A histidine on an exposed helix, with a lysine and a methionine each a turn away, marks this site on a four helix bundle protein from Bacteroidota. The binder is a nanobody, numbered sequentially along its chain rather than by an antibody scheme. All structures and binding outcomes here are computed, not measured.

Target sequence: MSKIESFEDLTVYQNGLQLAIDLYKKLAHSKEYSLKDQIFRSAVSIPSNIAEGFEREYNKEFIRFLRIVKGSSGELRTQIYIAEGIGIIEKETAMELVSKCKHISSMLRNLIKTRTERFRD

Starting nanobody: EVQLVESGGGVVQPGRSLRLSCAASGFTFSFYQMHWVRQAPGKGLEWIGNIGLFGTTNYNPSLKSLVTISRDDSTNTLYLQMNSLRAEDTAIYYCARAGEDDDYLDYWGKGTLVTVSS

Structure prediction before any mutation:
């Protein structure tokens, strides 16, 4: 029925993009420049590597990039915990952001499983 | 529990417009792509279109000039605007949620019947 013709059509891409935008907005005025820079790199890498893996048009490459993205999602989640622990993100905001990271990780696990099972070497 | 409830169906004259609604609950609506699908009596399922998290829409090319899909994340509601209705648009209209892997539609409403007749 529905057809995935571009990476913009992927739910995980759309969620990753929204999370990166949200983080930029939420941390715009933070003075913790070093942690903020690390958070932004991790957040941007999520939609960026989904797009790159998709554009390589080879299922094994896409799976490889999705695994890299899953790593970035875990890295970002860790950095959000750090941000909360040092007080630059409120506990409730951090819990919301962590929930979004966990959901992205779940989507990646399911997508990797589908792509692995559908296309065997 | 994920629930999708369609409304707005009924009998409508040819050439008129109709707007269907789909109320979503039991999940974070703003995280998911949403779809409209219809089934005419005795026919198979026909995909109408979808809408993504940023409002980006894709439509069945045969219906593209006749339908508009929108969403309101503040009210967890999906909409289908249909214009210039014809008798062949008589169908049960379903809203559905894209699965997390985007391979299939994982939850469906019970549908709302639209009958186009004079």
């Amino acid at each position: 029925m529905s057809k995935i013709e571009s990476f913009e059509d992927l739910t995980v891409y759309q969620n990753g993009l929204q999370l990166a935008i949200d983080l930029y907005k939420k941390l715009a005025h933070s003075k913790e420049y070093s942690l903020k820079d690390q958070i932004f790199r991790s957040a941007v890498s999520i939609p960026s590597n989904i797009a790159e893996g998709f554009e390589r048009e080879y299922n094994k490459e896409f799976i490889r990039f999705l695994r890299i993205v899953k790593g970035s999602s875990g890295e970002l989640r860790t950095q959000i915990y750090i941000a909360e622990g040092i007080g630059i993100i409120e506990k409730e905001t951090a819990m919301e952001l962590v929930s979004k990271c966990k959901h992205i990780s779940s989507m990646l696990r399911n997508l990797i499983k589908t792509r692995t099972e559908r296309f065997r070497d | 529990e994920v629930q999708l409830v369609e409304s707005g169906g009924g009998v409508v004259q040819p050439g008129r417009s109709l707007r269907l609604s789909c109320a979503a609950s039991g999940f974070t609506f703003s995280f998911y792509q949403m779809h409209w699908v219809r089934q005419a009596p005795g026919k198979g399922l026909e995909w109408i279109g979808n809408i993504g998290l940023f409002g980006t829409t894709n439509y069945n090319p045969s219906l593209k000039s006749l339908v508009t899909i929108s969403r309101d994340d503040s009210t967890n509601t999906l909409y289908l605007q249909m214009n210039s209705l014809r008798a062949e648009d008589t169908a049960i209209y379903y809203c559905a949620r894209a699965g997390e892997d985007d391979d299939y539609l994982d939850y469906w409403g019970k549908g709302t019947l639209v009958t186009v007749s004079s």

Each mutant is built on the parent, the best design so far. What happens with L53→V in CDR2? Predicted affinity falls. The leucine rests against target Q14 and N15 and makes a backbone hydrogen bond to Q14, whereas the mutant cannot be placed reliably. The shorter, beta-branched valine may fit this surface less well.

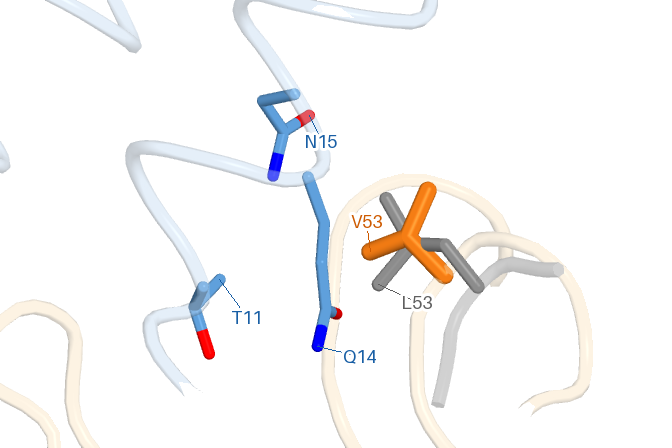
L53→V near target T11, Q14 and N15, with the old side chain gray, the new one orange and target residues blue. Only one of the repeated predictions is pictured each time, with dashes for its possible hydrogen bonds; some don't hold up in repeat predictions, and the text doesn't count them.

How does Q33→N in CDR1 fare? It scores far below the parent. The glutamine hydrogen-bonds to target T11 and the backbone of D9, and leans on Q14. Asparagine holds the same amide on a shorter arm and may misalign it, though the mutant's pose is too uncertain to tell.

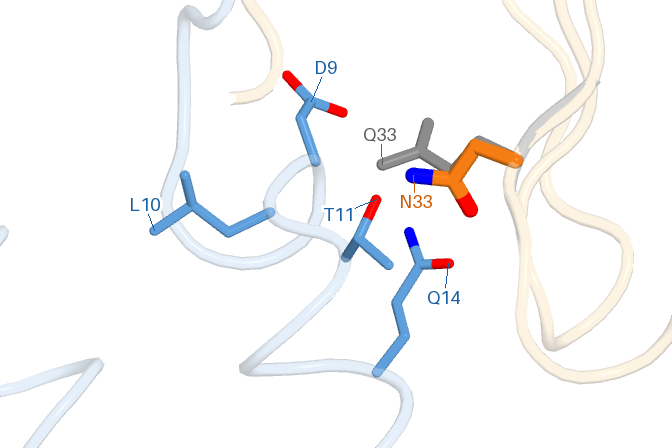
Q33→N, laid onto the parent's pose, near target D9, T11 and Q14.

What about F54→L/N58→K/E100→D, across CDR2 and CDR3? Predicted affinity rises sharply, and this mutant becomes the parent. Binder K58 replaces a hydrogen bond to target D9 with salt bridges to both E5 and D9, plausibly a better match for that acidic patch. Binder L54 keeps target L17 and Q18 but leaves Q14. Binder D100 holds target M107 and N110 while giving up hydrogen bonds to H103 and S106, and binder Y32 gains contact with M107. No single mutation can be credited.

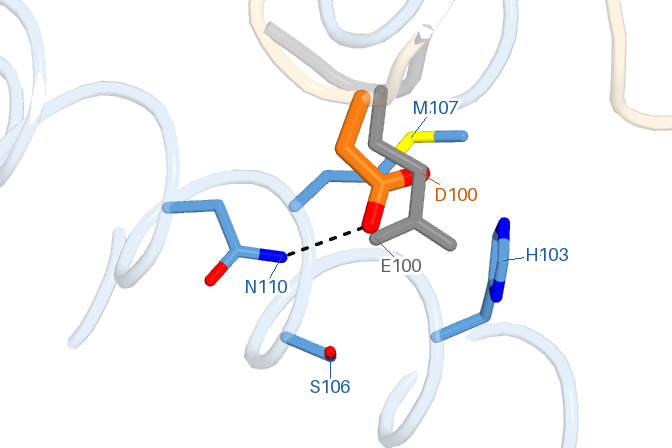
E100→D beside target H103, S106, M107 and N110.

Where does F31→H/D102→N/D103→E, in CDR1 and CDR3, land? It scores far below the parent, with no dependable pose. In the parent, F31 lies against target K100 and H103, and D103 pairs with target R118. Binder D102 nestles against target I4, L10 and T11, hydrogen-bonding to the threonine's side chain and backbone. Removing its charge might weaken those bonds, but the three effects cannot be separated.

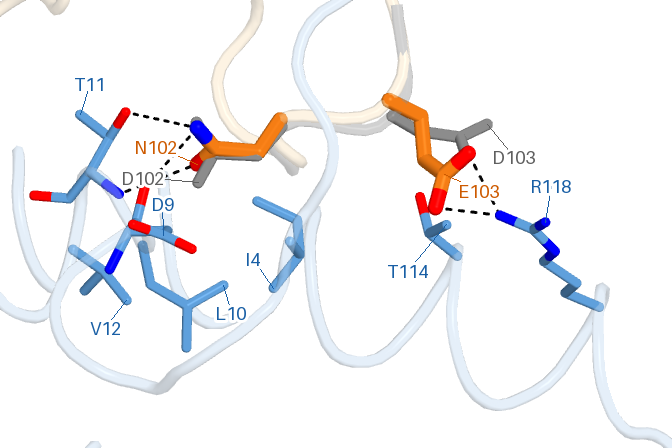
D102→N/D103→E among target I4, L10, T11, T114 and R118.

What does L53→Y do in CDR2? Predicted affinity falls steeply, and the complex is no longer modelled with confidence. An aromatic ring may be too bulky where leucine meets target Q14 and N15.

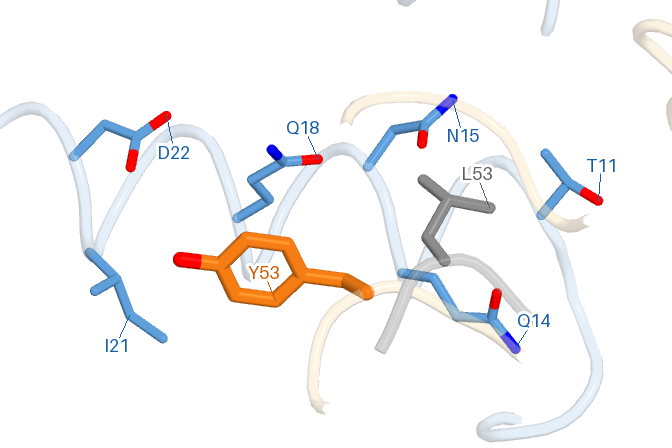
L53→Y near target Q14, N15 and Q18.

How does Y32→K/L53→I, in CDR1 and CDR2, compare? This mutant scores far below the parent. The isoleucine keeps the leucine's contacts, but the lysine only grazes target H103, which the tyrosine both hydrogen-bonds to and covers. Binder Q33 also loses target D9, T11 and Q14, although binder L54 picks up Q14. Losing the ring may unsettle CDR1.

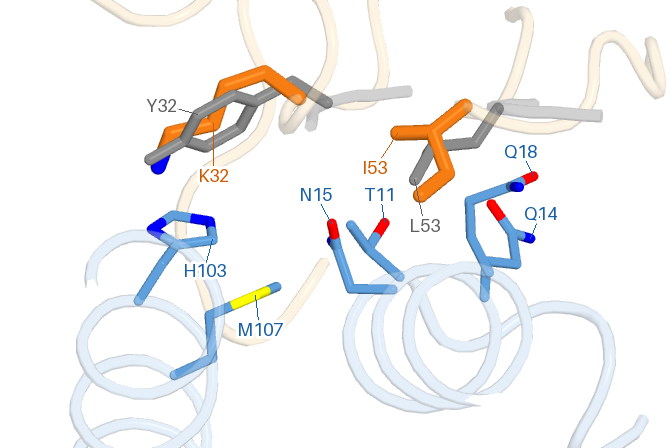
Y32→K/L53→I with target Q14, N15, H103 and M107.

What follows from F31→L/Y32→R in CDR1? Predicted affinity falls a long way. Binder L31 keeps target N15 and H103 but loses K100, and binder R32 hardly reaches H103. Binder Q33 lets go of target T11 and Q14. The pattern suggests that a flexible cation substitutes poorly for tyrosine, though position 32 is not tested alone.

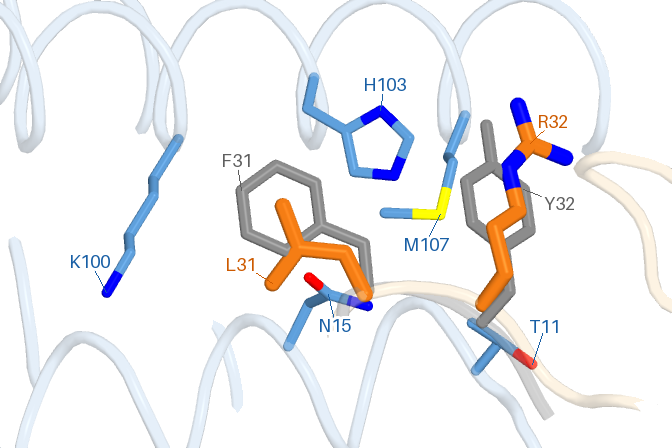
F31→L/Y32→R near target N15, K100 and H103.

How does S30→N/K58→G/D103→S, one mutation in each CDR, turn out? It scores below the parent. Binder position 30 only brushes target Q18 either way. Glycine forfeits the salt bridges to target E5 and D9, and serine keeps little of the aspartate's contact with target T114 and R118. Those two shortened side chains are the likelier causes.

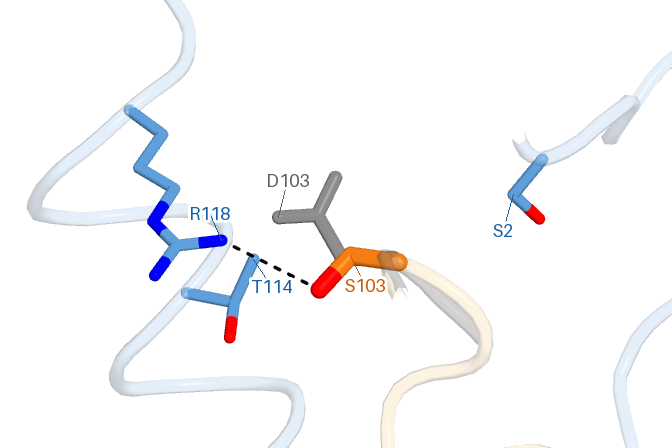
D103→S with target S2, T114 and R118.

What is the effect of F31→E/Q33→T in CDR1? Predicted affinity rises, and both mutations carry forward. Binder E31 keeps the backbone hydrogen bond to target N15 and trades ring packing for a salt bridge to K100 and a hydrogen bond to H103, chemistry that appears to suit this basic patch. Binder T33 retains only the bond to target T11. Elsewhere, binder D100 gains a hydrogen bond to target S106, and binder Y32 leaves target M107. Either mutation could drive the gain.

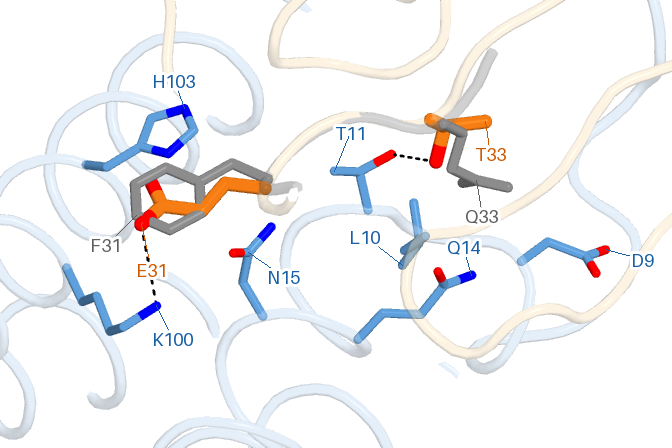
F31→E/Q33→T among target T11, N15, K100 and H103.

And K58→E in CDR2? The mutant scores below the parent. The lysine bridges target E5 and D9 and, in this parent, bonds to the backbone of target K3. Glutamate finds a hydrogen bond to target S2 but sits close to the negative D9, which probably repels it.

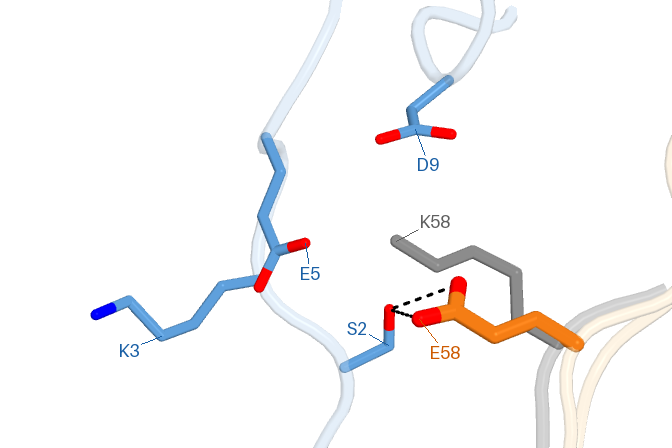
K58→E beside target S2, K3, E5 and D9.

What comes of H35→F in CDR1? Predicted affinity is essentially unchanged, so the parent stays. Either ring lies against target M1. Binder N50 gains a hydrogen bond to target S2 while the binder's framework W47 loses M1, changes that may cancel.

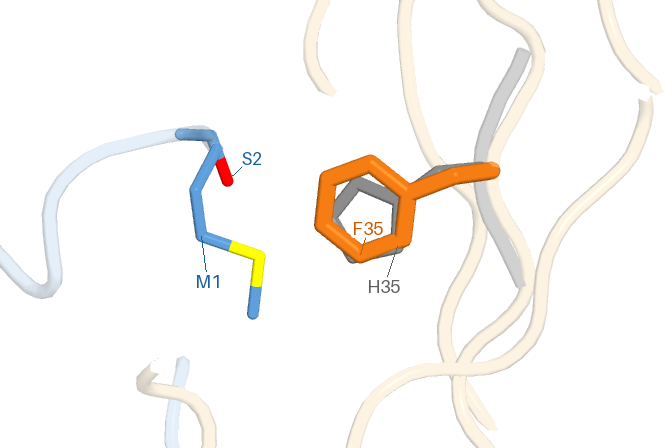
H35→F next to target M1 and S2.

How does E31→Q/Y104→F/L105→M, in CDR1 and CDR3, perform? Predicted affinity falls. The glutamine keeps hydrogen bonds to target N15 and H103 but cannot form the salt bridge to K100. Binder positions 104, 105 and 47 all lose contact with target M1, wholly or partly, and binder D100 loses its bond to target S106. The missing charge and looser packing may both contribute.

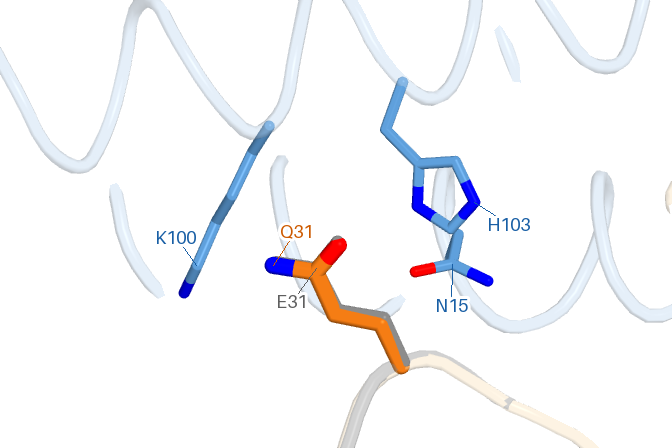
E31→Q near target N15, K100 and H103.

Where does D100→S/L105→A in CDR3 stand? It scores below the parent. Serine keeps target M107 and N110 but not S106, and alanine scarcely reaches target M1, which now meets binder V37 and W108. Binder D101 and D103 lose packing against target L111 and T114 respectively, suggesting a less snug loop.

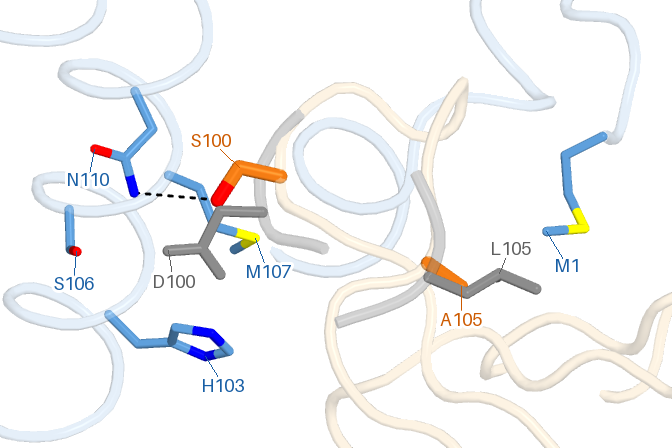
D100→S/L105→A with target M1, S106, M107 and N110.

What about L53→N/D101→M/L105→V, in CDR2 and CDR3? Predicted affinity falls sharply. The asparagine keeps target Q14 and swaps packing against N15 for a hydrogen bond, while the valine still meets target M1. The methionine touches target T114 but loses the aspartate's hydrogen bond there and its contact with L111. Binder D100 also loses its bond to target S106, and binder D103 its packing against T114. The cost may be spread over several positions.

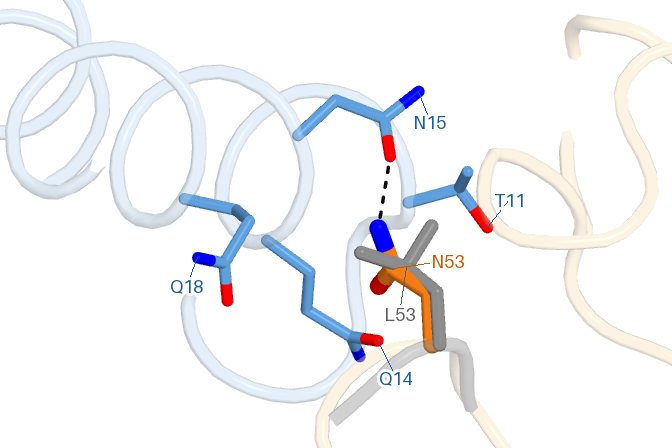
L53→N near target T11, Q14, N15 and Q18.

What does D103→E in CDR3 do alone? It scores above the parent and replaces it. The longer side chain leaves target T114 and R118 to lie against F119, and binder D100 loses its bond to target S106. In the resulting model R118 pairs with binder D101, which may compensate, but the contacts do not fully explain the gain.

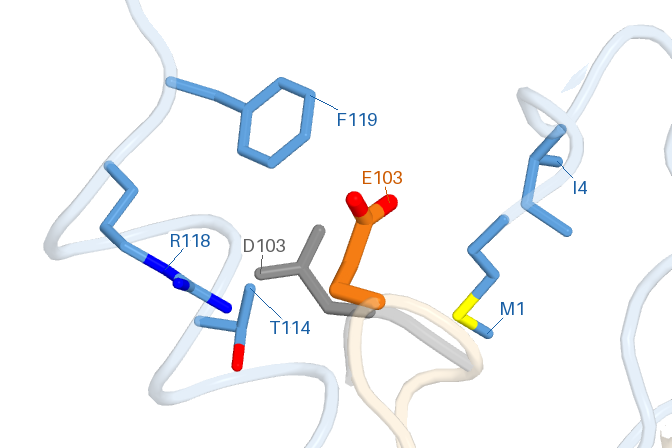
D103→E among target T114, R118 and F119.

How does T33→E/L53→F, in CDR1 and CDR2, fare? Predicted affinity falls greatly, and no reliable pose emerges. In the parent, the threonine bonds to target T11 and the leucine fits against target Q14 and N15. Both replacements are larger and may crowd this helix.

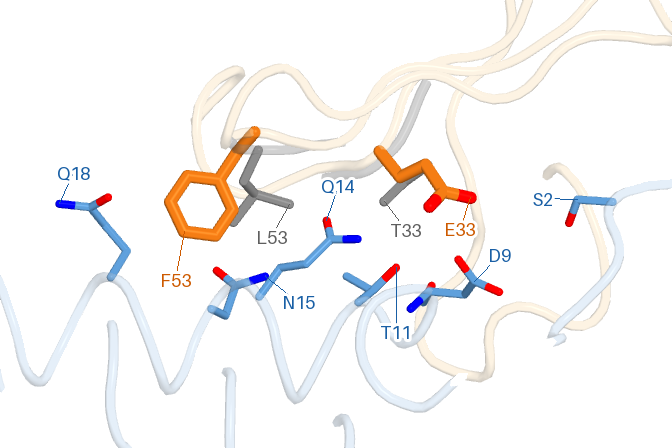
T33→E/L53→F near target D9, T11, Q14 and N15.

The best design overall carries F31→E/Q33→T/F54→L/N58→K/E100→D/D103→E. It scores far above the starting nanobody, with a confidently predicted interface.

Final sequence: EVQLVESGGGVVQPGRSLRLSCAASGFTFSEYTMHWVRQAPGKGLEWIGNIGLLGTTKYNPSLKSLVTISRDDSTNTLYLQMNSLRAEDTAIYYCARAGDDDEYLDYWGKGTLVTVSS

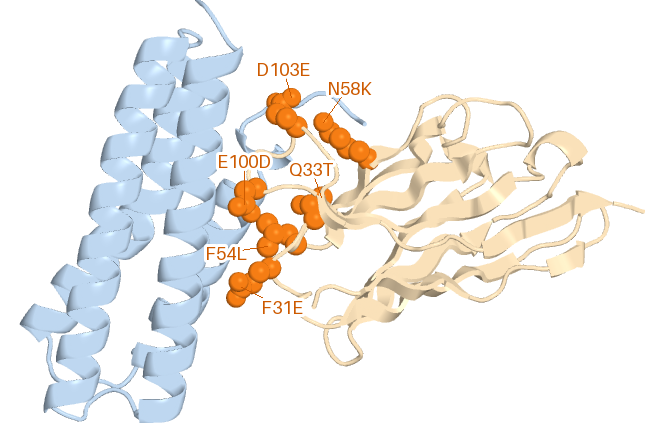
The final complex, with the target pale blue, the binder pale orange and side chains that differ from the start as orange spheres.

The predictions favor a binder that complements this target's charges: lysine at 58 for target E5 and D9, and glutamate at 31 for target K100 and H103. They also favor an acidic CDR3, with D100 hydrogen-bonding to target N110, D101 engaging target T114 and R118, D102 anchored on target T11, and E103 reaching target F119. Around these, Y32 supplies a ring and a hydrogen bond for target H103, T33 a small polar partner for target T11, L53 an aliphatic fit against target Q14 and N15, and W47 and L105 hydrophobic cover for target M1.

Single mutations argue against valine or tyrosine at binder position 53, asparagine at 33 and glutamate at 58. Less certainly, since the mutations come in groups, the predictions also disfavor other replacements for L53, cations at 32, and removing acids from position 31 or CDR3.